# Reading a nanobody interface with a copper-binding protein

The starting design is a nanobody (VHH) modelled with all three CDR loops against a copper-binding protein from Phenylobacterium, whose sequence here may be a single domain. All structures and outcomes below are computed, and none has been measured.

Target: MSSIFGVGVVQAIDVPGGRVTIAYEPIEGINWPAGTMPFQVAKSALLEGVVPGEKVRFRLESQQIADLKPFTPGQNAQGQTPSDRSAAANGAGRRQ

Starting design: EVQLVESGGGLVQPGGSLRLSCAASGFTFSLYHMSWVRQAPGKGLEWIGRIGFLGKTKYNPSLESLVTISRDNSKNTLYLQMNSLRAEDTATYYCARLSNTYVTLLRYYSSEVWGQGTTVTVSS

Backbone model:
Amino acid sequence: MSSIFGVGVVQAIDVPGGRVTIAYEPIEGINWPAGTMPFQVAKSALLEGVVPGEKVRFRLESQQIADLKPFTPGQNAQGQTPSDRSAAANGAGRRQ
Amino acid sequence: EVQLVESGGGLVQPGGSLRLSCAASGFTFSLYHMSWVRQAPGKGLEWIGRIGFLGKTKYNPSLESLVTISRDNSKNTLYLQMNSLRAEDTATYYCARLSNTYVTLLRYYSSEVWGQGTTVTVSS
């Protein structure tokens, strides 16, 4: 059985339900188009390491997320203008 | 209704330590990531770190050696331990509950509910 890996942005976590909603990029290895859907996680502790708005890498086994981690491709997800403070409160992680 | 109340602020000498508390009510505390943020007089918000609902922490790298975030889910309380304080650590310190949903207008540390803050002054 081969592992399927995806990358996307967390849209919501549902701790009691054991689910994470991810807006994921195409999964090229299996020709799977981009989409947004809830995924069951194999254990609720996986939800602890991620926050909504964060880019993540996930591994699927038997239609469940078996591994879920922040995906930080070095510097960039946001490009550069980090401390861009619009009038609203913000996403997880650091702002300058 | 959801409330977060910070306490433990006050005057400390440089090099001193201080432990802040954040009492949570009106929601199931054990289901949420929590964070600490501070604001020095006349400055913008600075993220200190977060703690996951099971206790896993992540810190602002510039503050990581100075702070420790912990939580006690049985007491609905979040803590911030600060050590080796300096004048630049003078600020109002806020605890915040992170949203479990991503809203683009909430780009300030994913925080949706904030406390009123507790003021720490490091002086001499």

Numbering is sequential along each chain and follows no antibody scheme.

In the binder's CDR1, L31 rests on target V15 and P16, while H33 lies against target I13, E48 and V51 and hydrogen-bonds to the V50 backbone. In CDR2, R50 forms a salt bridge with target E54, F53 meets target V15, L47 and E48, and the backbone of binder residues 54 to 56 hydrogen-bonds to that same glutamate. In CDR3, N100 and Y102 pair backbone to backbone with target I13 and Q11, and S110 hydrogen-bonds to the backbone of target P52.

Every substitution is made in the binder, and each trial is compared with the working design, the best so far.

## Trial 1: L31F

Q: What does L31F do in CDR1?

A: Predicted affinity increases, and L31F is carried forward. Leucine and phenylalanine both sit against target V15 and P16, though the pose shifts. The broader aromatic ring plausibly covers this nonpolar helical patch more fully.

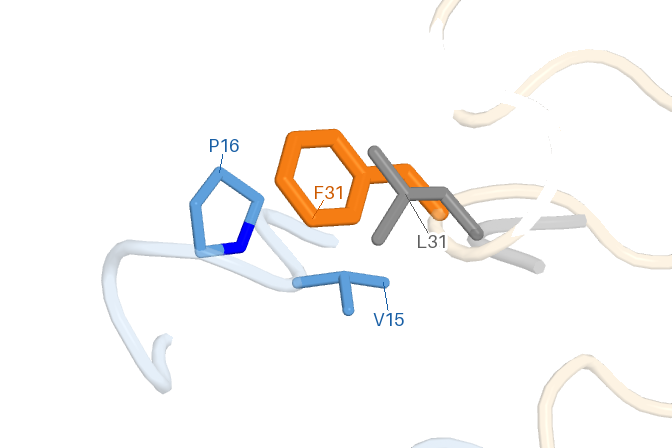
L31F beside target V15 and P16, with the old side chain gray, the new one orange and target residues blue. Throughout, dashed lines are the polar contacts of just the one model drawn; the text follows the consensus of the predictions, so the two can differ.

## Trial 2: H33Y and R107G

Q: How does the binder fare with H33Y and R107G?

A: The modelled interface deteriorates sharply. H33 lies against target I13 and E48 and bonds to the V50 backbone, whereas binder R107 only grazes target G93, R94 and R95. The variant cannot be placed reliably. These contacts cast suspicion on H33Y, but this trial alone cannot separate the two.

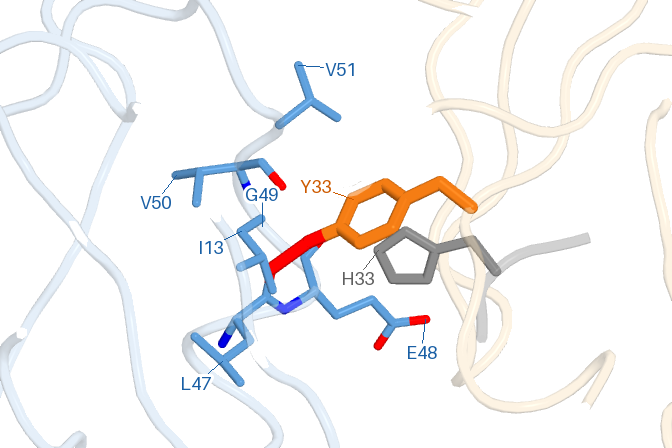
H33Y with target I13 and L47 through V51.

## Trial 3: H33Y

Q: What happens with H33Y alone?

A: Predicted affinity is again far lower, with no dependable pose, so this substitution is enough to do the damage. Tyrosine is longer than histidine and may be unable to fit by target I13 and E48 while bonding to the V50 backbone.

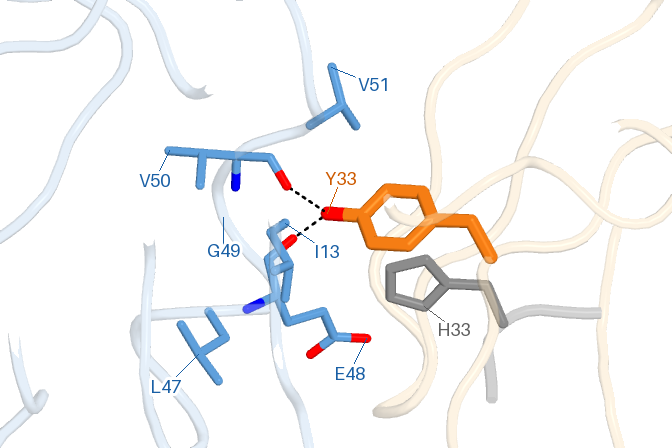
H33Y among target I13, E48, V50 and V51.

## Trial 4: S99L and Y102F

Q: What follows from S99L and Y102F in CDR3?

A: The pair is disfavored by the calculation. Either residue at binder position 99 merely brushes target P52. In a shifted pose, F102 keeps the tyrosine's backbone bond to target Q11 and its contacts with Q11, P52 and G53, and adds target V9. The contacts do not explain the decline.

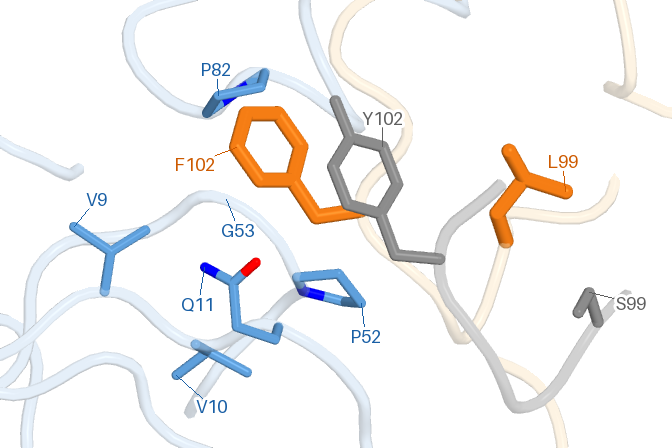
Y102F and S99L near target V9, Q11, P52 and G53.

## Trial 5: R50L and K58I

Q: How does CDR2 respond to R50L and K58I?

A: Predicted affinity decreases, and the pose moves. In the working design, R50 only skims target G49 and V51, and leucine retains just the faint V51 contact. Binder position 58 has no consistent partner before or after. Removing two positive charges might matter against a surface bearing E48 and E54, though neither substitution is isolated.

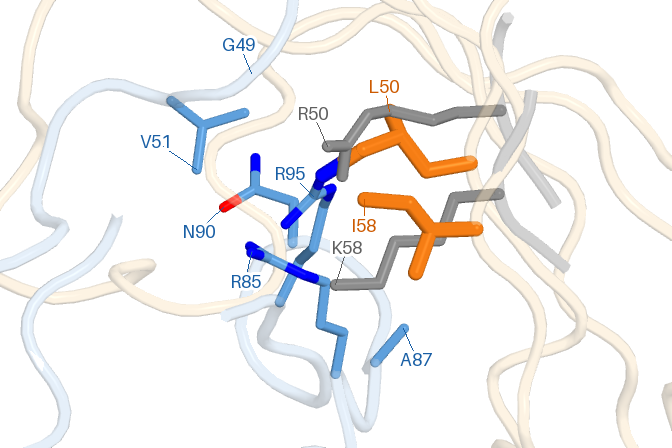
R50L and K58I with target G49, V51, A87 and N90.

## Trial 6: F53Y and G55E

Q: What is the effect of F53Y with G55E?

A: The calculation strongly disfavors them and yields no trustworthy pose. F53 normally nestles against target V15, L47 and E48, and the binder's G55 backbone bonds to that glutamate. A hydroxyl could be costly to bury there, and a new acid could repel target E48. Either or both may be responsible.

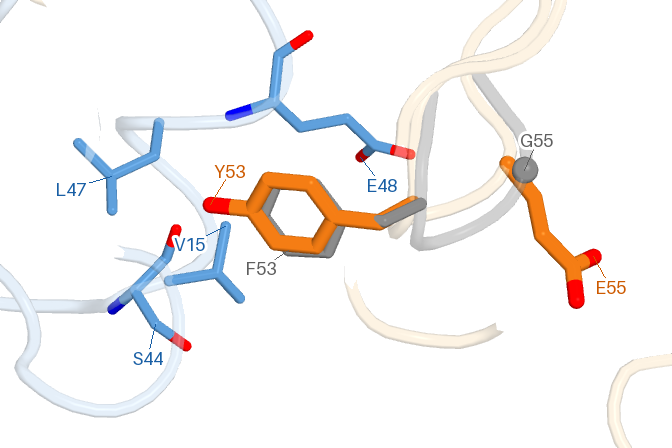
F53Y and G55E laid onto the earlier pose, beside target V15, S44, L47 and E48.

## Trial 7: R50N and T101N

Q: What do two asparagines, R50N and T101N, bring?

A: Predicted affinity is lower, and the binder's placement becomes uncertain. The original residues make only light contact, R50 with target G49 and V51, and T101 with target Q11, A12 and P52. Such contacts explain little, although losing the arginine's charge may again contribute.

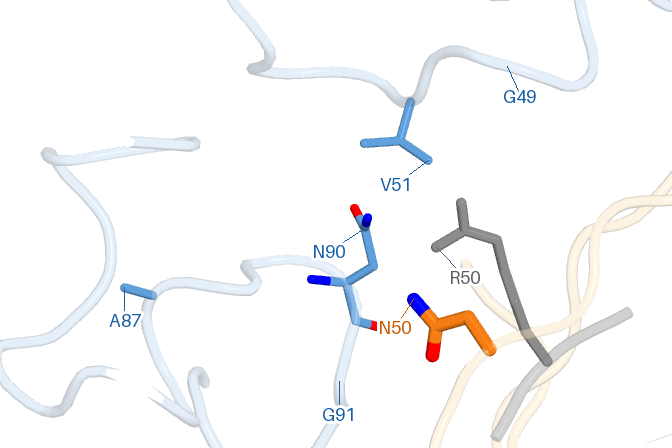
R50N with target G49, V51, A87, N90 and G91.

## Trial 8: R50L and N100F

Q: How does R50L fare alongside N100F?

A: The modelled interface deteriorates. F100 preserves the asparagine's backbone bond and packing with target I13 and also reaches V15. As the pose shifts, binder L98 settles on target V51, which binder position 50 still only grazes. The added contacts do not account for the outcome, but this is another decline that includes losing R50.

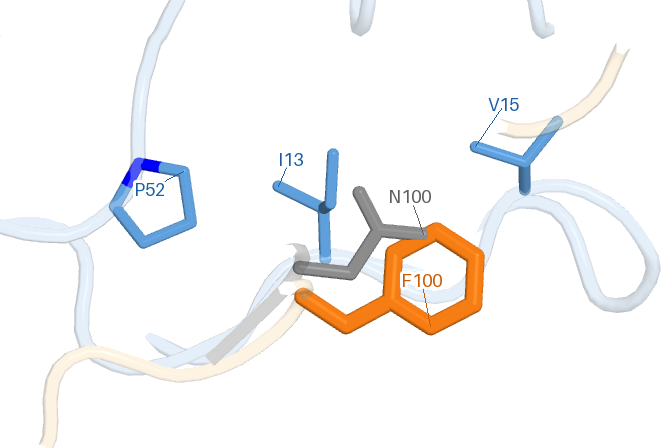
N100F beside target I13, V15 and P52.

## Trial 9: L105G and S110N

Q: What comes of L105G and S110N in CDR3?

A: Predicted affinity is higher, and both join L31F in the working design. Binder position 105 has no lasting contact as either residue, and position 110 stays in light contact with target P52. The pose shifts, bringing binder L98 against target V51. An indirect effect on loop shape is possible, but that contact also appears in trial 8 and cannot be the whole explanation.

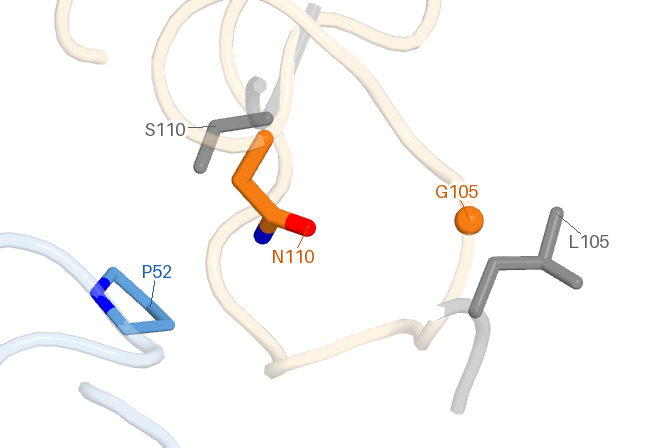
S110N and L105G with target P52, the old binder laid onto the new pose.

## Trial 10: S111Y

Q: What does the larger side chain of S111Y do?

A: It is disfavored by the calculation. Serine has no regular partner, whereas tyrosine reaches target A87. In the altered pose, binder W47 also meets that alanine and binder R50 forms a salt bridge with target D84, but binder H33 loses its packing against target I13. The new contacts seem to come at the expense of a more valuable fit around H33.

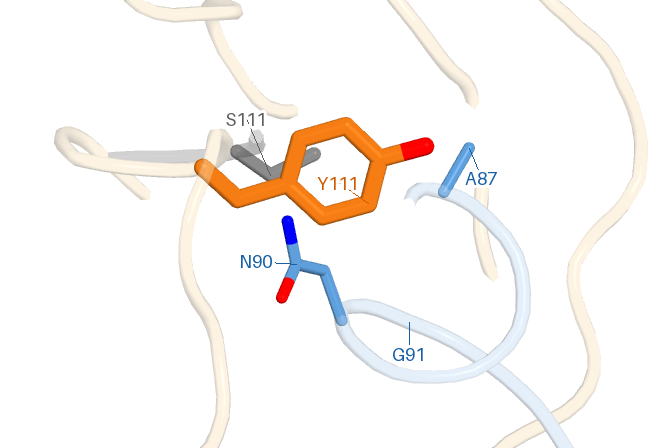
S111Y near target A87, N90 and G91, the old binder laid onto the new pose.

## Trial 11: S30M and G55K

Q: How do S30M and G55K affect the design?

A: Predicted affinity decreases. Methionine gives up the serine's slight contact with target V15, while K55 keeps the backbone bond to target E48. The pose moves, and binder H33 again parts from target I13. That loss may contribute, although it cannot be assigned to either substitution.

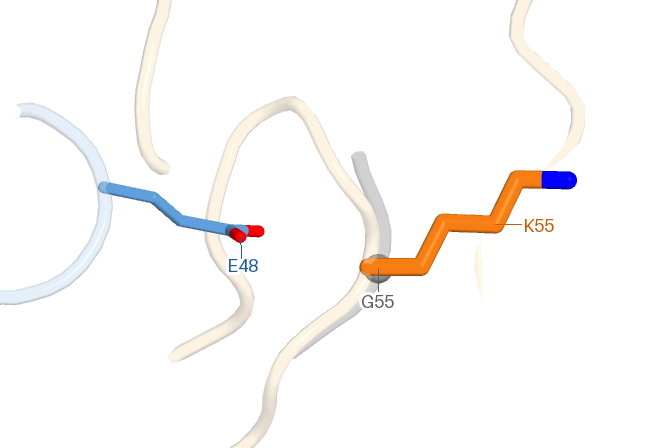
G55K beside target E48, the old binder laid onto the new pose.

## Trial 12: F53K and N100V

Q: Where do F53K and N100V lead?

A: Predicted affinity decreases steeply, and no reliable pose emerges. Lysine puts a charge where phenylalanine lies against target V15, L47 and E48, a likely mismatch for the first two. Branched valine might also disturb the backbone pairing that N100 makes with target I13. Their separate costs are unknown.

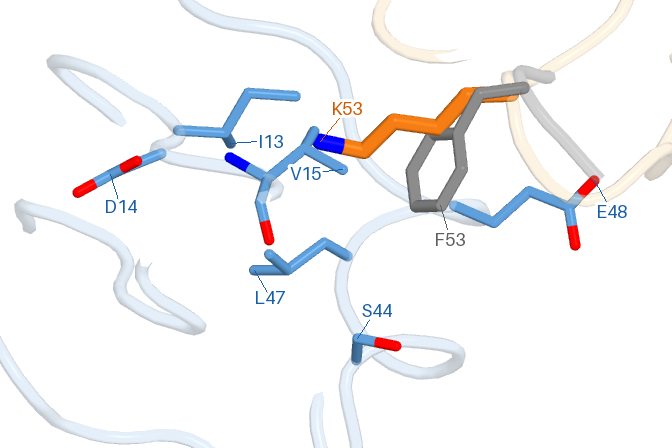
F53K laid onto the earlier pose, among target I13, V15, L47 and E48.

## Trial 13: N110Q

Q: What does N110Q do to the working design?

A: Predicted affinity is essentially unchanged, so N110 stays. Both amides make only glancing contact with target P52, although the pose shifts. This position appears to have room for an extra methylene without profiting from it.

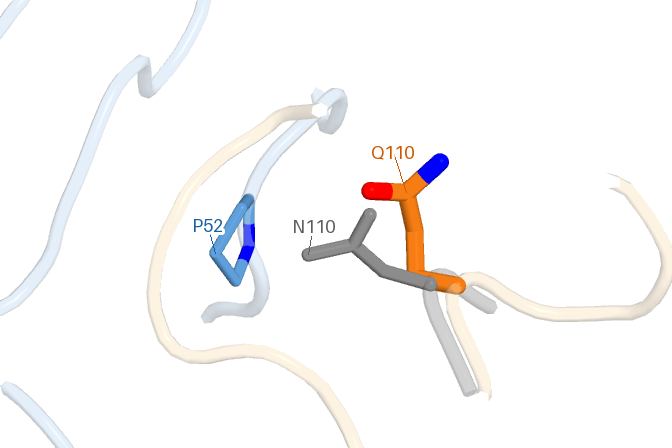
N110Q beside target P52, the old binder laid onto the new pose.

## Trial 14: H33I and T101S

Q: What results from H33I with T101S?

A: The modelled interface deteriorates severely. Isoleucine loses the histidine's packing against target I13 and E48 and its bond to the V50 backbone, leaving faint contact with V50 and V51. Binder S101 brushes the same target residues as threonine. H33I is the likelier cause, since its side chain cannot hydrogen-bond and trial 3 shows this position to be sensitive.

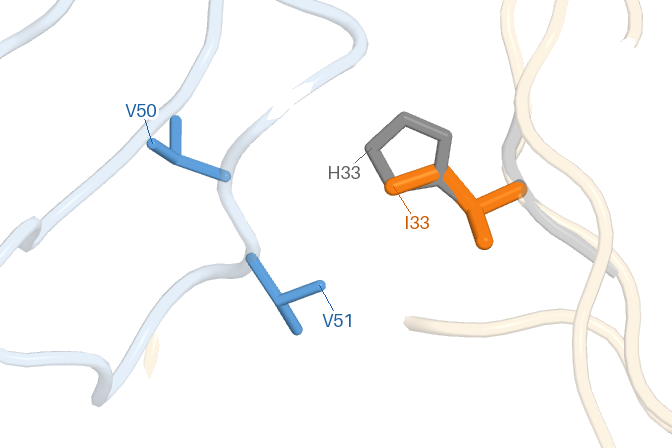
H33I with target V50 and V51, the old binder laid onto the new pose.

## Trial 15: F31D and S99R

Q: How does the interface take the charges of F31D and S99R?

A: The calculation disfavors the pair. D31 still sits against target V15 and P16, but a carboxylate probably suits that nonpolar patch less well than a ring. Binder R99, like serine, hardly reaches target P52. The pose also shifts and binder L98 loses its packing on target V51, so the cost may be shared.

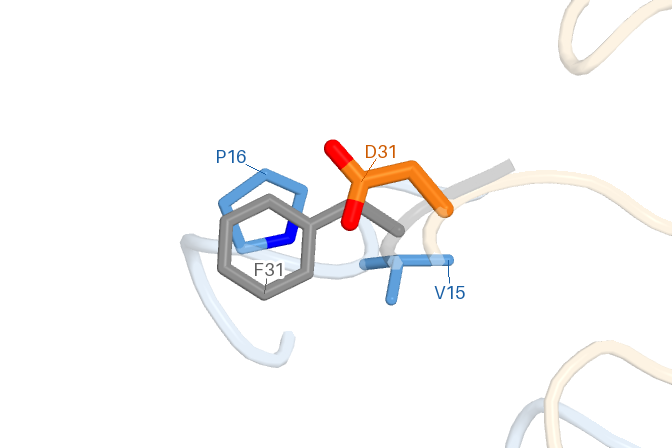
F31D against target V15 and P16.

## Trial 16: L98I and E112D

Q: What do the conservative substitutions L98I and E112D produce?

A: The modelled interface improves, and both enter the working design. Isoleucine touches target V51 more lightly than leucine, and neither acid at binder position 112 holds a target contact. The pose shifts, perhaps through a change in CDR3 shape, but the contacts leave the gain unexplained.

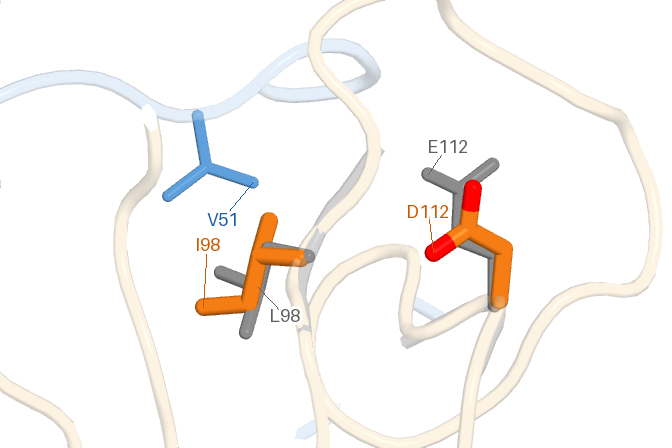
L98I and E112D with target V51, the old binder laid onto the new pose.

## The resulting design

The best design overall carries L31F, L98I, L105G, S110N and E112D. Its predicted affinity is far higher than the starting design's, and its interface is modelled with confidence.

Final design: EVQLVESGGGLVQPGGSLRLSCAASGFTFSFYHMSWVRQAPGKGLEWIGRIGFLGKTKYNPSLESLVTISRDNSKNTLYLQMNSLRAEDTATYYCARISNTYVTGLRYYNSDVWGQGTTVTVSS

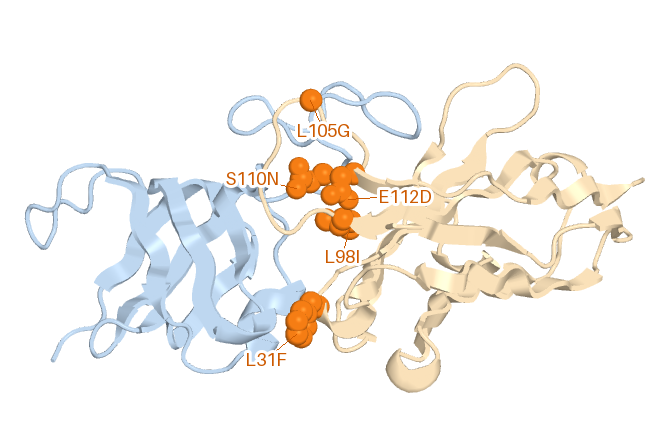
The whole final complex, with the target pale blue, the binder pale orange and side chains that differ from the start as orange spheres.

## What this target wants from a binder

The predictions favor nonpolar rings around target V15: binder F31 over V15 and P16, and binder F53 against V15, L47 and E48. They strongly favor histidine at binder position 33, which in the final model fits against target I13 and E48 and bonds to the L47 and V50 backbones. They also appear to favor binder R50, which ends in a salt bridge with target E54. The evidence for positions 50 and 53 comes only from paired substitutions.

Backbone bonds carry much of the remaining modelled interface, from binder residues 54 to 56 to target E48, and from binder N100 and Y102 to the target strand at I13 and Q11. Every favored design retains G55, N100 and Y102, while the CDR3 gains come from paired changes at positions that end with little or no target contact.

The predictions argue against replacing H33, putting charged or polar groups on the V15 patch, removing R50, and adding peripheral contacts that draw binder H33 away from target I13.